Researcher: The target is UPF0102 protein Syncc9902_1284 from Synechococcus sp.: MTKQQIQGDRAEEIAFQLLQRKGWVLLDRNWSCRWGELDLVLQKDQRLLVVEVKGRTAQRHDRGGLDAFHSHKRRRLARAINCWRSHHPDAGHQLLQVVLALVNLSGSATRVRWLAIHQLS

The starting antibody Fv, numbered sequentially along its heavy (HC) and light (LC) chains, is: VH: QVQLVQSGAEVKKPGASVKVSCKAFGYDFLVGGIHWVRQAPGQGLEWVGWINPANGRTKYAQKFQGRVTMTRDTSISTAYMELSRLRSDDTAVYYCARLNRNPLTGNGHVWGQGTMVTVSS VL: DIQMTQSPSSVSASVGDRVTIACRASQDVSIYLNWYQQRPGKAPQLLIYAATKLQSGVPSRFSGSGSGTDFTLTINSLQPEDFATYYCQQNISLSWTFGGGTKLEIK

Co-folded model of the target and the binder:
């Protein structure tokens, strides 16, 4: 595994563990189709949560992580989500929430910033 | 019906390599991952690794790192596991498996029939 | 790495008996625990997923319980076809780990 893959795997695990402690049930992880991939798909109280995870080792505070999630990537994510929903009719109709988890892997304490994505179009 | 069909039994000498195939039927091969698990005679189940068929990403058990390579050919819906520098203690049945972690359904769980790999001098 | 400890390693029982098999995870795996039955010469077959849910086609005499780190497979009123080896497996991680297995033998 490359260094970048190891960092991505660690960031994803941290985000998942935090969500699990809040009662979210994992439906899929690292799910792929021809249109893209989804890092985490979770369910809680008839809500569907899609989490994209980005691990960071830079010290720079990133309040603008949403800016790096530009329209091209949002469109690919939307297609991947629609693909997932078509393959999972039991859960695919539930209210959709999409978040970006920015996981700071530097320093002694791991910090996660959660950025809601309200529009994928 | 969802089905995983593996290649036939192999006999190898120590130091050689083996490549086991796993062909998928009855579902979209690009959706979901393929795991590889082995079982030495009279022993328990041991995870070898995983591949994402859509993008070719892999994760290997630390014990096999550097000796195992997992690939796929999406045009024929087939995953491969190659184990190199074989030793006698690599003698085992090798399984491919697809597992759906969705707690809402048990659909999509399937194991291949297994491939016996015998390593003897 | 998440270690799965299964007990007992073997059990001898009679048709009609109730058997309980335990599985302990070295860390919290929530509900992401499967139980498999394996007959000699066959691939493992999924019995229980998400700790407690029966796979389609599995008889109701099988049940799973637990969450977190401690899990139990129970077989009520053993039948001749239930004599096999049983494995627990965590799938909270992509790096699966299995218990050591429990061989169920006819007395």
């Amino acid at each position: 595994m490359t260094k970048q893959q190891i960092q991505g795997d660690r960031a994803e695990e941290i985000a998942f563990q935090l969500l699990q402690r809040k009662g979210w049930v994992l439906l899929d992880r690292n799910w792929s189709c021809r249109w893209g991939e989804l890092d985490l798909v979770l369910q809680k109280d008839q809500r569907l949560l899609v989490v994209e995870v980005k691990g960071r080792t830079a010290q720079r505070h990133d309040r603008g992580g949403l800016d790096a999630f530009h329209s091209h990537k949002r469109r690919r994510l939307a297609r991947a989500i629609n693909c997932w929903r078509s393959h999972h009719p039991d859960a695919g109709h539930q209210l959709l929430q999409v978040v970006l988890a920015l996981v700071n892997l530097s320093g002694s304490a791991t910090r996660v910033r959660w950025l809601a994505i309200h529009q994928l179009s | 019906q969802v089905q995983l069909v593996q290649s036939g039994a192999e006999v190898k000498k120590p130091g050689a390599s083996v490549k086991v195939s796993c062909k998928a039927f009855g579902y979209d091969f690009l959706v979901g991952g393929i795991h590889w698990v082995r079982q030495a005679p009279g022993q328990g189940l041991e995870w070898v690794g995983w591949i994402n068929p859509a993008n070719g990403r892999t994760k290997y058990a630390q014990k096999f790192q550097g000796r195992v390579t997992m690939t796929r050919d999406t045009s024929i819906s087939t995953a491969y596991m190659e184990l190199s520098r074989l030793r006698s203690d690599d003698t085992a049945v090798y399984y491919c498996a697809r597992l759906n972690r969705n707690p809402l359904t048990g659909n999509g769980h399937v194991w291949g029939q297994g491939t016996m790999v015998t390593v003897s001098s | 790495d998440i270690q799965m400890t299964q007990s007992p390693s073997s059990v001898s029982a009679s048709v009609g008996d109730r058997v309980t098999i335990a599985c302990r995870a070295s860390q919290d795996v929530s509900i992401y625990l499967n139980w498999y039955q394996q007959r000699p010469g066959k691939a493992p077959q999924l019995l229980i997923y998400a700790a407690t849910k029966l796979q389609s086609g599995v008889p109701s005499r099988f049940s799973g319980s637990g969450s977190g780190t401690d899990f139990t497979l129970t077989i009520n009123s053993l039948q001749p076809e239930d004599f096999a080896t049983y494995y627990c497996q965590q799938n909270i991680s992509l790096s699966w780990t299995f218990g050591g297995g429990t061989k169920l033998e006819i007395k």

Modeller: All structures and binding outcomes here are computed predictions, not measurements.

Researcher: What does LC Y32H do in CDR-L1?

Modeller: It is predicted to improve binding and becomes the running best. Like tyrosine, histidine rests against target L26 and hydrogen-bonds to its backbone, so the local contacts don't explain the gain. Elsewhere, HC D28 gains a salt bridge to target R34, HC N102 meets target H88 and LC I31 meets target V25, while HC R57 loses its bridge to target E37.

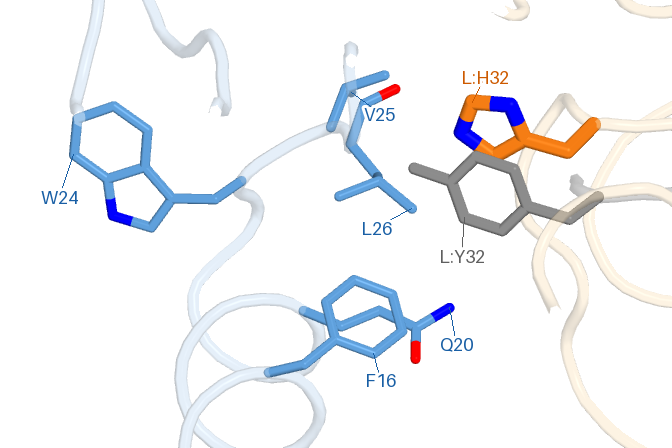
LC Y32H, with the old side chain gray, the new one orange and target residues, including V25 and L26, blue. Dashes in these pictures mark polar contacts in a single prediction; the text goes by what most predictions agree on, which may be fewer bonds.

Researcher: And LC L94V, in CDR-L3?

Modeller: Predicted binding is about the same, so leucine stays. The shorter valine only grazes target N30, where leucine sits snugly. HC R101 picks up target L26, but the links from HC D28 to target R34 and LC I31 to target V25 go.

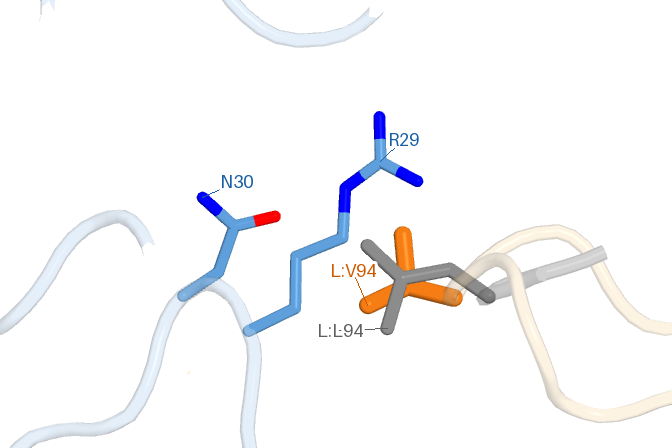
LC L94V beside target R29 and N30.

Researcher: What about HC N100P, in CDR-H3?

Modeller: By the model, this design is about as likely to bind, and it isn't kept. Neither residue holds a lasting contact with the target, though HC R101 now reaches target L26 and HC L104 reaches target D90.

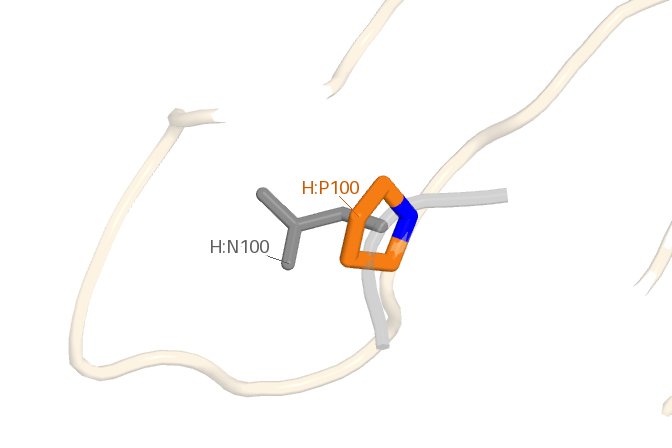
HC N100P, with no target residue near enough to show.

Researcher: How does HC L30R/R57H fare, across CDR-H1 and CDR-H2?

Modeller: It is predicted to impair binding severely and is dropped. In the running best, HC L30 lies against target R34 and HC R57 forms a salt bridge with target D9. The new arginine may repel R34, and a mostly neutral histidine may suit D9 poorly, but there is no reliable structure to show either effect.

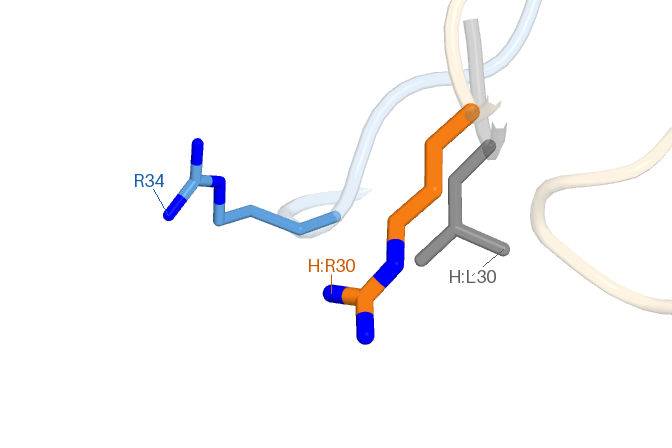
HC L30R next to target R34.

Researcher: And HC R57L alone?

Modeller: That design is far less likely to bind, by the model, so arginine stays. The binder can't be placed with confidence. My inference is that this position needs a positive, or at least polar, side chain near the acidic target D9, and leucine is neither.

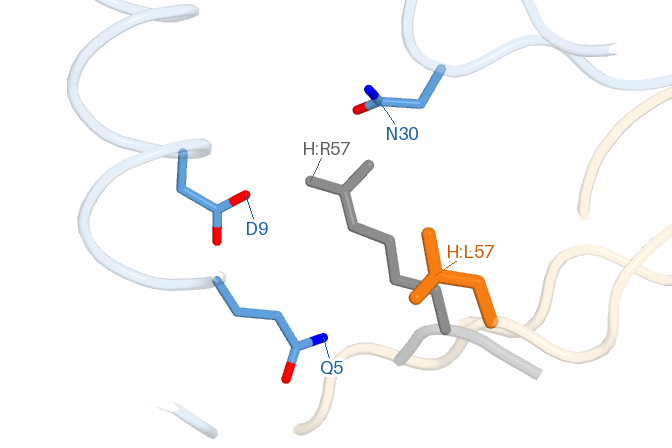
HC R57L with target Q5, D9 and N30.

Researcher: What happens with HC G32A/A54V, in CDR-H1 and CDR-H2?

Modeller: The pair is predicted to impair binding greatly and is discarded. Both original residues skim target S32, and HC A54 also skims target C33. Added bulk might crowd this close approach, but the new arrangement is uncertain and neither swap can be blamed individually.

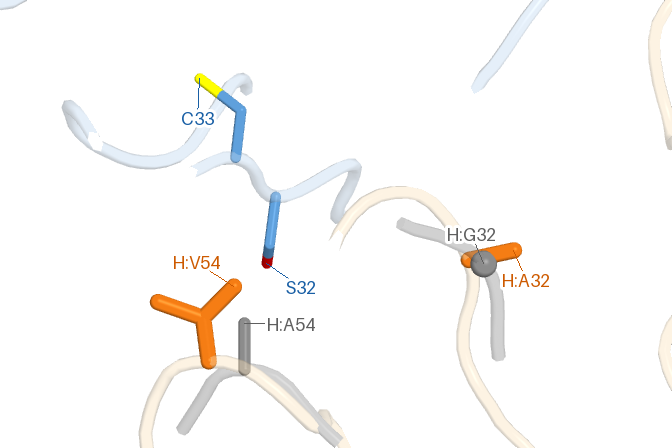
HC G32A/A54V by target S32 and C33.

Researcher: What if the swap is HC G32H?

Modeller: Predicted binding hardly changes, and glycine remains. Histidine finds no stable partner. HC V31 gains a backbone hydrogen bond with target W31 and HC A54 settles against target S32, while HC D28 loses target R34. Since a large residue fits here, suspicion for the previous result leans toward HC A54V.

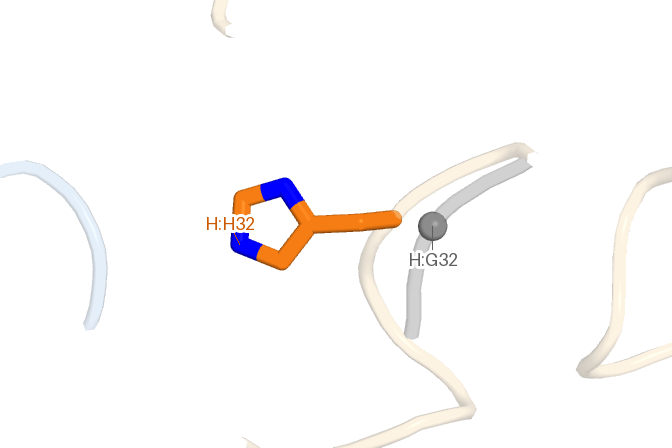
HC G32H, with no target residue in drawing range.

Researcher: Does HC L104F, in CDR-H3, change anything?

Modeller: It leaves predicted binding much as it is and isn't adopted. Leucine already covers target L27. Phenylalanine extends that to target V25, but the extra hydrophobic contact brings no evident benefit.

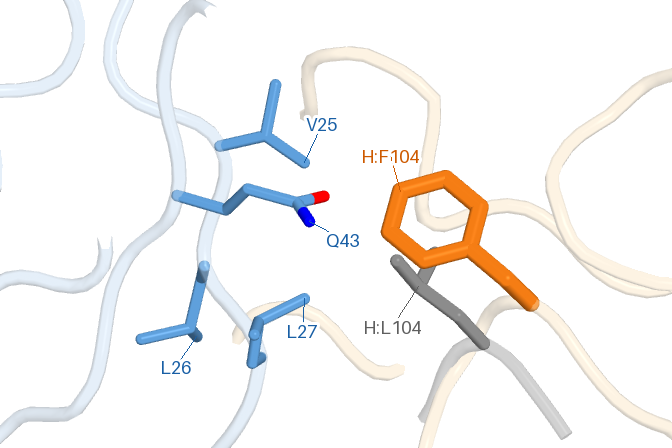
HC L104F among target V25, L26, L27 and Q43.

Researcher: And LC S93G, in CDR-L3?

Modeller: The model finds it about equally likely to bind, so serine stays. Serine has no persistent target contact and glycine merely brushes target R29, suggesting this side chain contributes little.

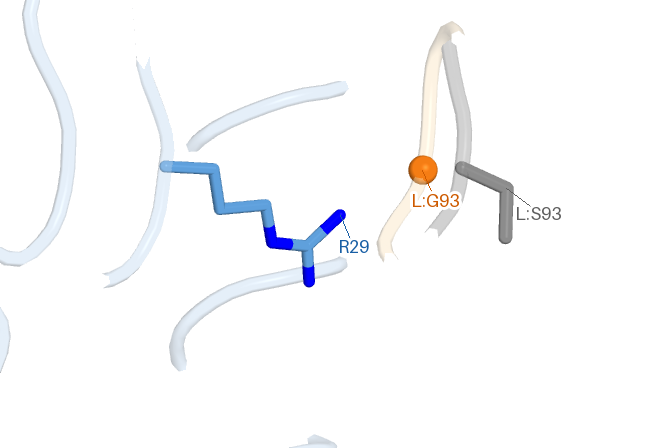
LC S93G near target R29.

Researcher: What about LC V29A, in CDR-L1?

Modeller: No real change in binding is predicted, and the running best stands. Neither valine nor alanine engages the target steadily. Farther off, HC R101 gains target L26 and HC D28 loses its salt bridge with target R34.

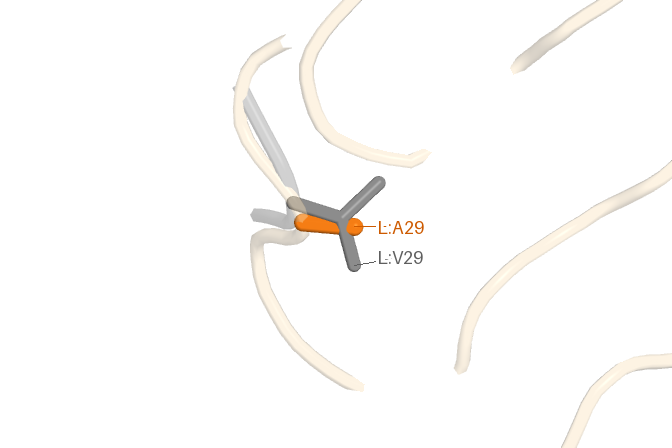
LC V29A, with no target residue close enough to draw.

Researcher: How does HC V31E/R101W do, in CDR-H1 and CDR-H3?

Modeller: By the model it is much less likely to bind, so it is set aside. HC V31 nestles against target W31, C33 and H87, while HC R101 only lightly touches target L27, D28, N30 and W31. Burying a charge in valine's place could be costly, as could fitting in a rigid tryptophan. No dependable structure emerges to distinguish them.

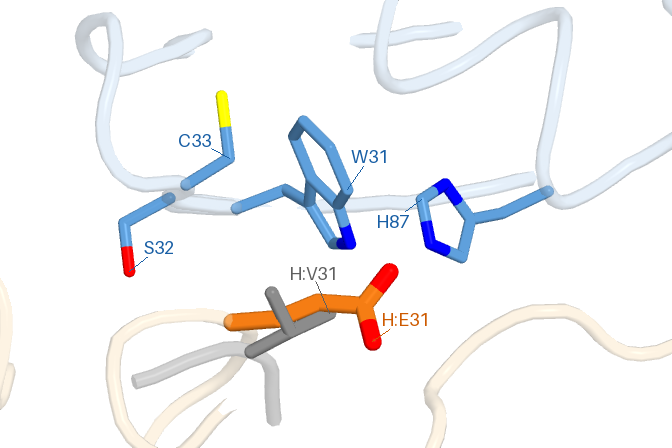
HC V31E with target W31, S32, C33 and H87.

Researcher: What does HC G33K do in CDR-H1?

Modeller: This swap is predicted to improve binding and is carried forward. Glycine makes no steady contact, whereas lysine hydrogen-bonds to the backbone of target N30. Its length plausibly brings an amino group within reach of a carbonyl. HC L104 also gains target D90, though the bridge from HC D28 to target R34 goes.

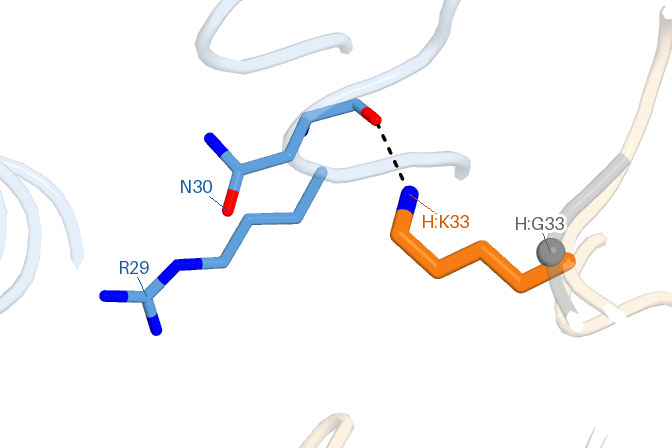
HC G33K beside target R29 and N30.

Researcher: And LC D28Y/I92T, in CDR-L1 and CDR-L3?

Modeller: Predicted binding stays level, so neither is kept. Tyrosine leans on target Q20, which aspartate hardly reaches, but the smaller, polar threonine loosens isoleucine's contact with target F16. The effects may cancel. Meanwhile HC L30 meets target R34, HC K33 adds contacts with target R29 and N30, and HC L104 leaves target A91.

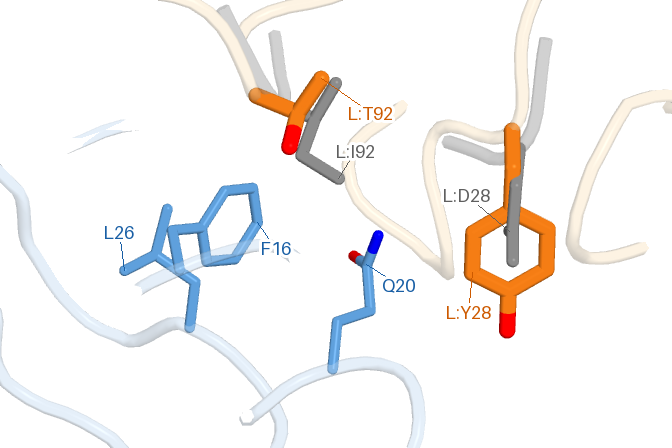
LC D28Y/I92T with target F16, Q20 and L26.

Researcher: What about HC R101S/LC L94V?

Modeller: This design is more likely to bind, by the model, and takes over as the running best. Where arginine lies against target L26, serine hydrogen-bonds to target D28 and the backbone of target L27. LC V94 sits against target R29 instead of leucine's partner, N30.

A small polar residue may let the loops settle closer: HC G32 and HC K33 gain hydrogen bonds to the target backbone at S32 and R29, respectively. HC L30 also meets target R34, while LC I31 loses target V25. LC L94V alone is neutral in an earlier design, which points toward serine without isolating it.

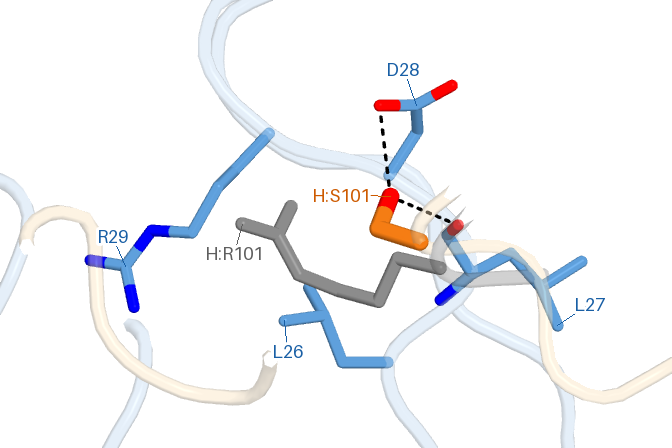
HC R101S along target L26, L27, D28 and R29.

Researcher: How does HC N100P/LC D28L turn out?

Modeller: Together they are predicted to improve binding, and both join the running best. The contacts explain little. Neither old residue holds the target, nor does proline, and leucine just grazes target Q20. Proline might stiffen CDR-H3 usefully beside the new serine, but it is neutral alone in the earlier setting, so the credit is unresolved.

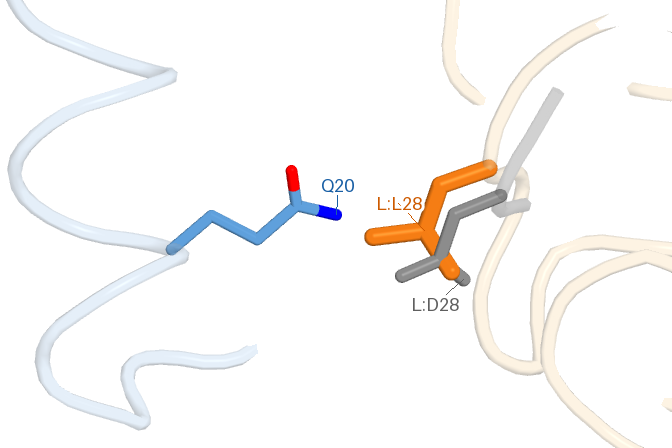
LC D28L near target Q20.

Researcher: And HC N55D/R57K, in CDR-H2?

Modeller: The likelihood of binding is about unchanged, by the model, and the pair isn't taken up. Aspartate replaces a hydrogen bond to target E37 with a nearby like charge. Lysine gives up arginine's salt bridges to target D9 and E12 and only skims target N30. The contacts don't explain this tolerance, though keeping a positive charge may matter more than keeping particular bridges.

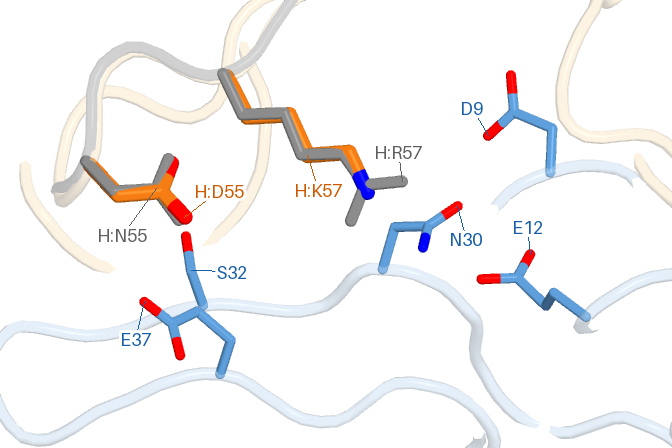
HC N55D/R57K with target D9, E12, N30 and E37.

Researcher: What does HC K33G/N102D do, in CDR-H1 and CDR-H3?

Modeller: It is predicted to impair binding sharply and is rejected, with no trustworthy placement of the binder. Glycine cannot supply lysine's hydrogen bonds to the backbone of target R29 and N30. HC N102 pairs backbone to backbone with target L27 and rests on target H88, a snug site that may resist a negative charge. Earlier designs manage with HC G33, so the aspartate or the combination may be responsible.

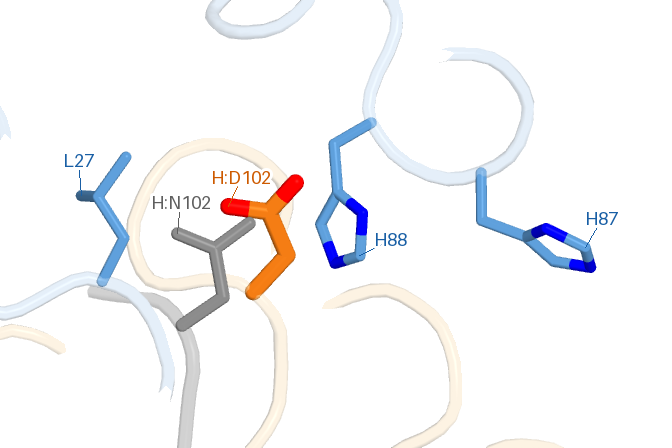
HC N102D by target L27, H87 and H88.

Researcher: Which design is best overall?

Modeller: The one carrying HC G33K/N100P/R101S and LC D28L/Y32H/L94V. By the model it is far more likely to bind than the start, and its interface is confidently predicted. Its sequence is: VH: QVQLVQSGAEVKKPGASVKVSCKAFGYDFLVGKIHWVRQAPGQGLEWVGWINPANGRTKYAQKFQGRVTMTRDTSISTAYMELSRLRSDDTAVYYCARLPSNPLTGNGHVWGQGTMVTVSS VL: DIQMTQSPSSVSASVGDRVTIACRASQLVSIHLNWYQQRPGKAPQLLIYAATKLQSGVPSRFSGSGSGTDFTLTINSLQPEDFATYYCQQNISVSWTFGGGTKLEIK

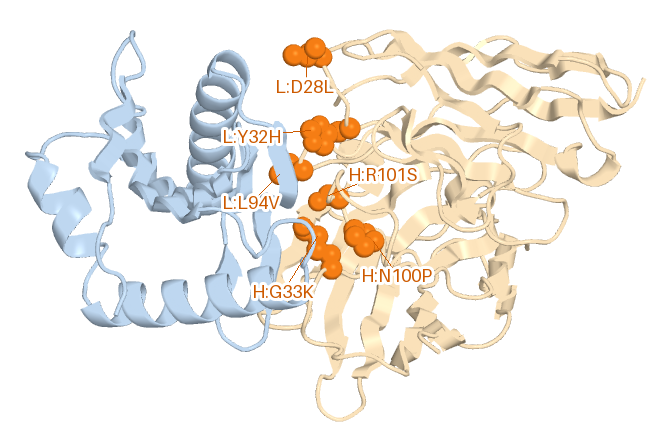
The final complex, with the target pale blue, the binder pale orange and side chains that differ from the start as orange spheres.

Researcher: So what does this target want from a binder?

Modeller: The predictions favor hydrogen bonds to the target's backbone from L26 to S32. These come from histidine at LC 32, a long donor at HC 33, a small polar residue at HC 101, asparagine at HC 52, and the backbones of HC G32 and HC N102.

Around them, they favor hydrophobic side chains: HC V31 against target W31 and H87, HC P103 and HC L104 against target L27, and LC I92 against target F16. HC 57 appears best kept positive, facing target D9 and E12.

They argue against leucine at HC 57 and, less certainly because those swaps come in pairs, against new charges at HC 30, 31 or 102, histidine at HC 57, tryptophan at HC 101 and extra bulk at HC 54. Simply enlarging a hydrophobic contact, as at HC 104, brings no predicted gain.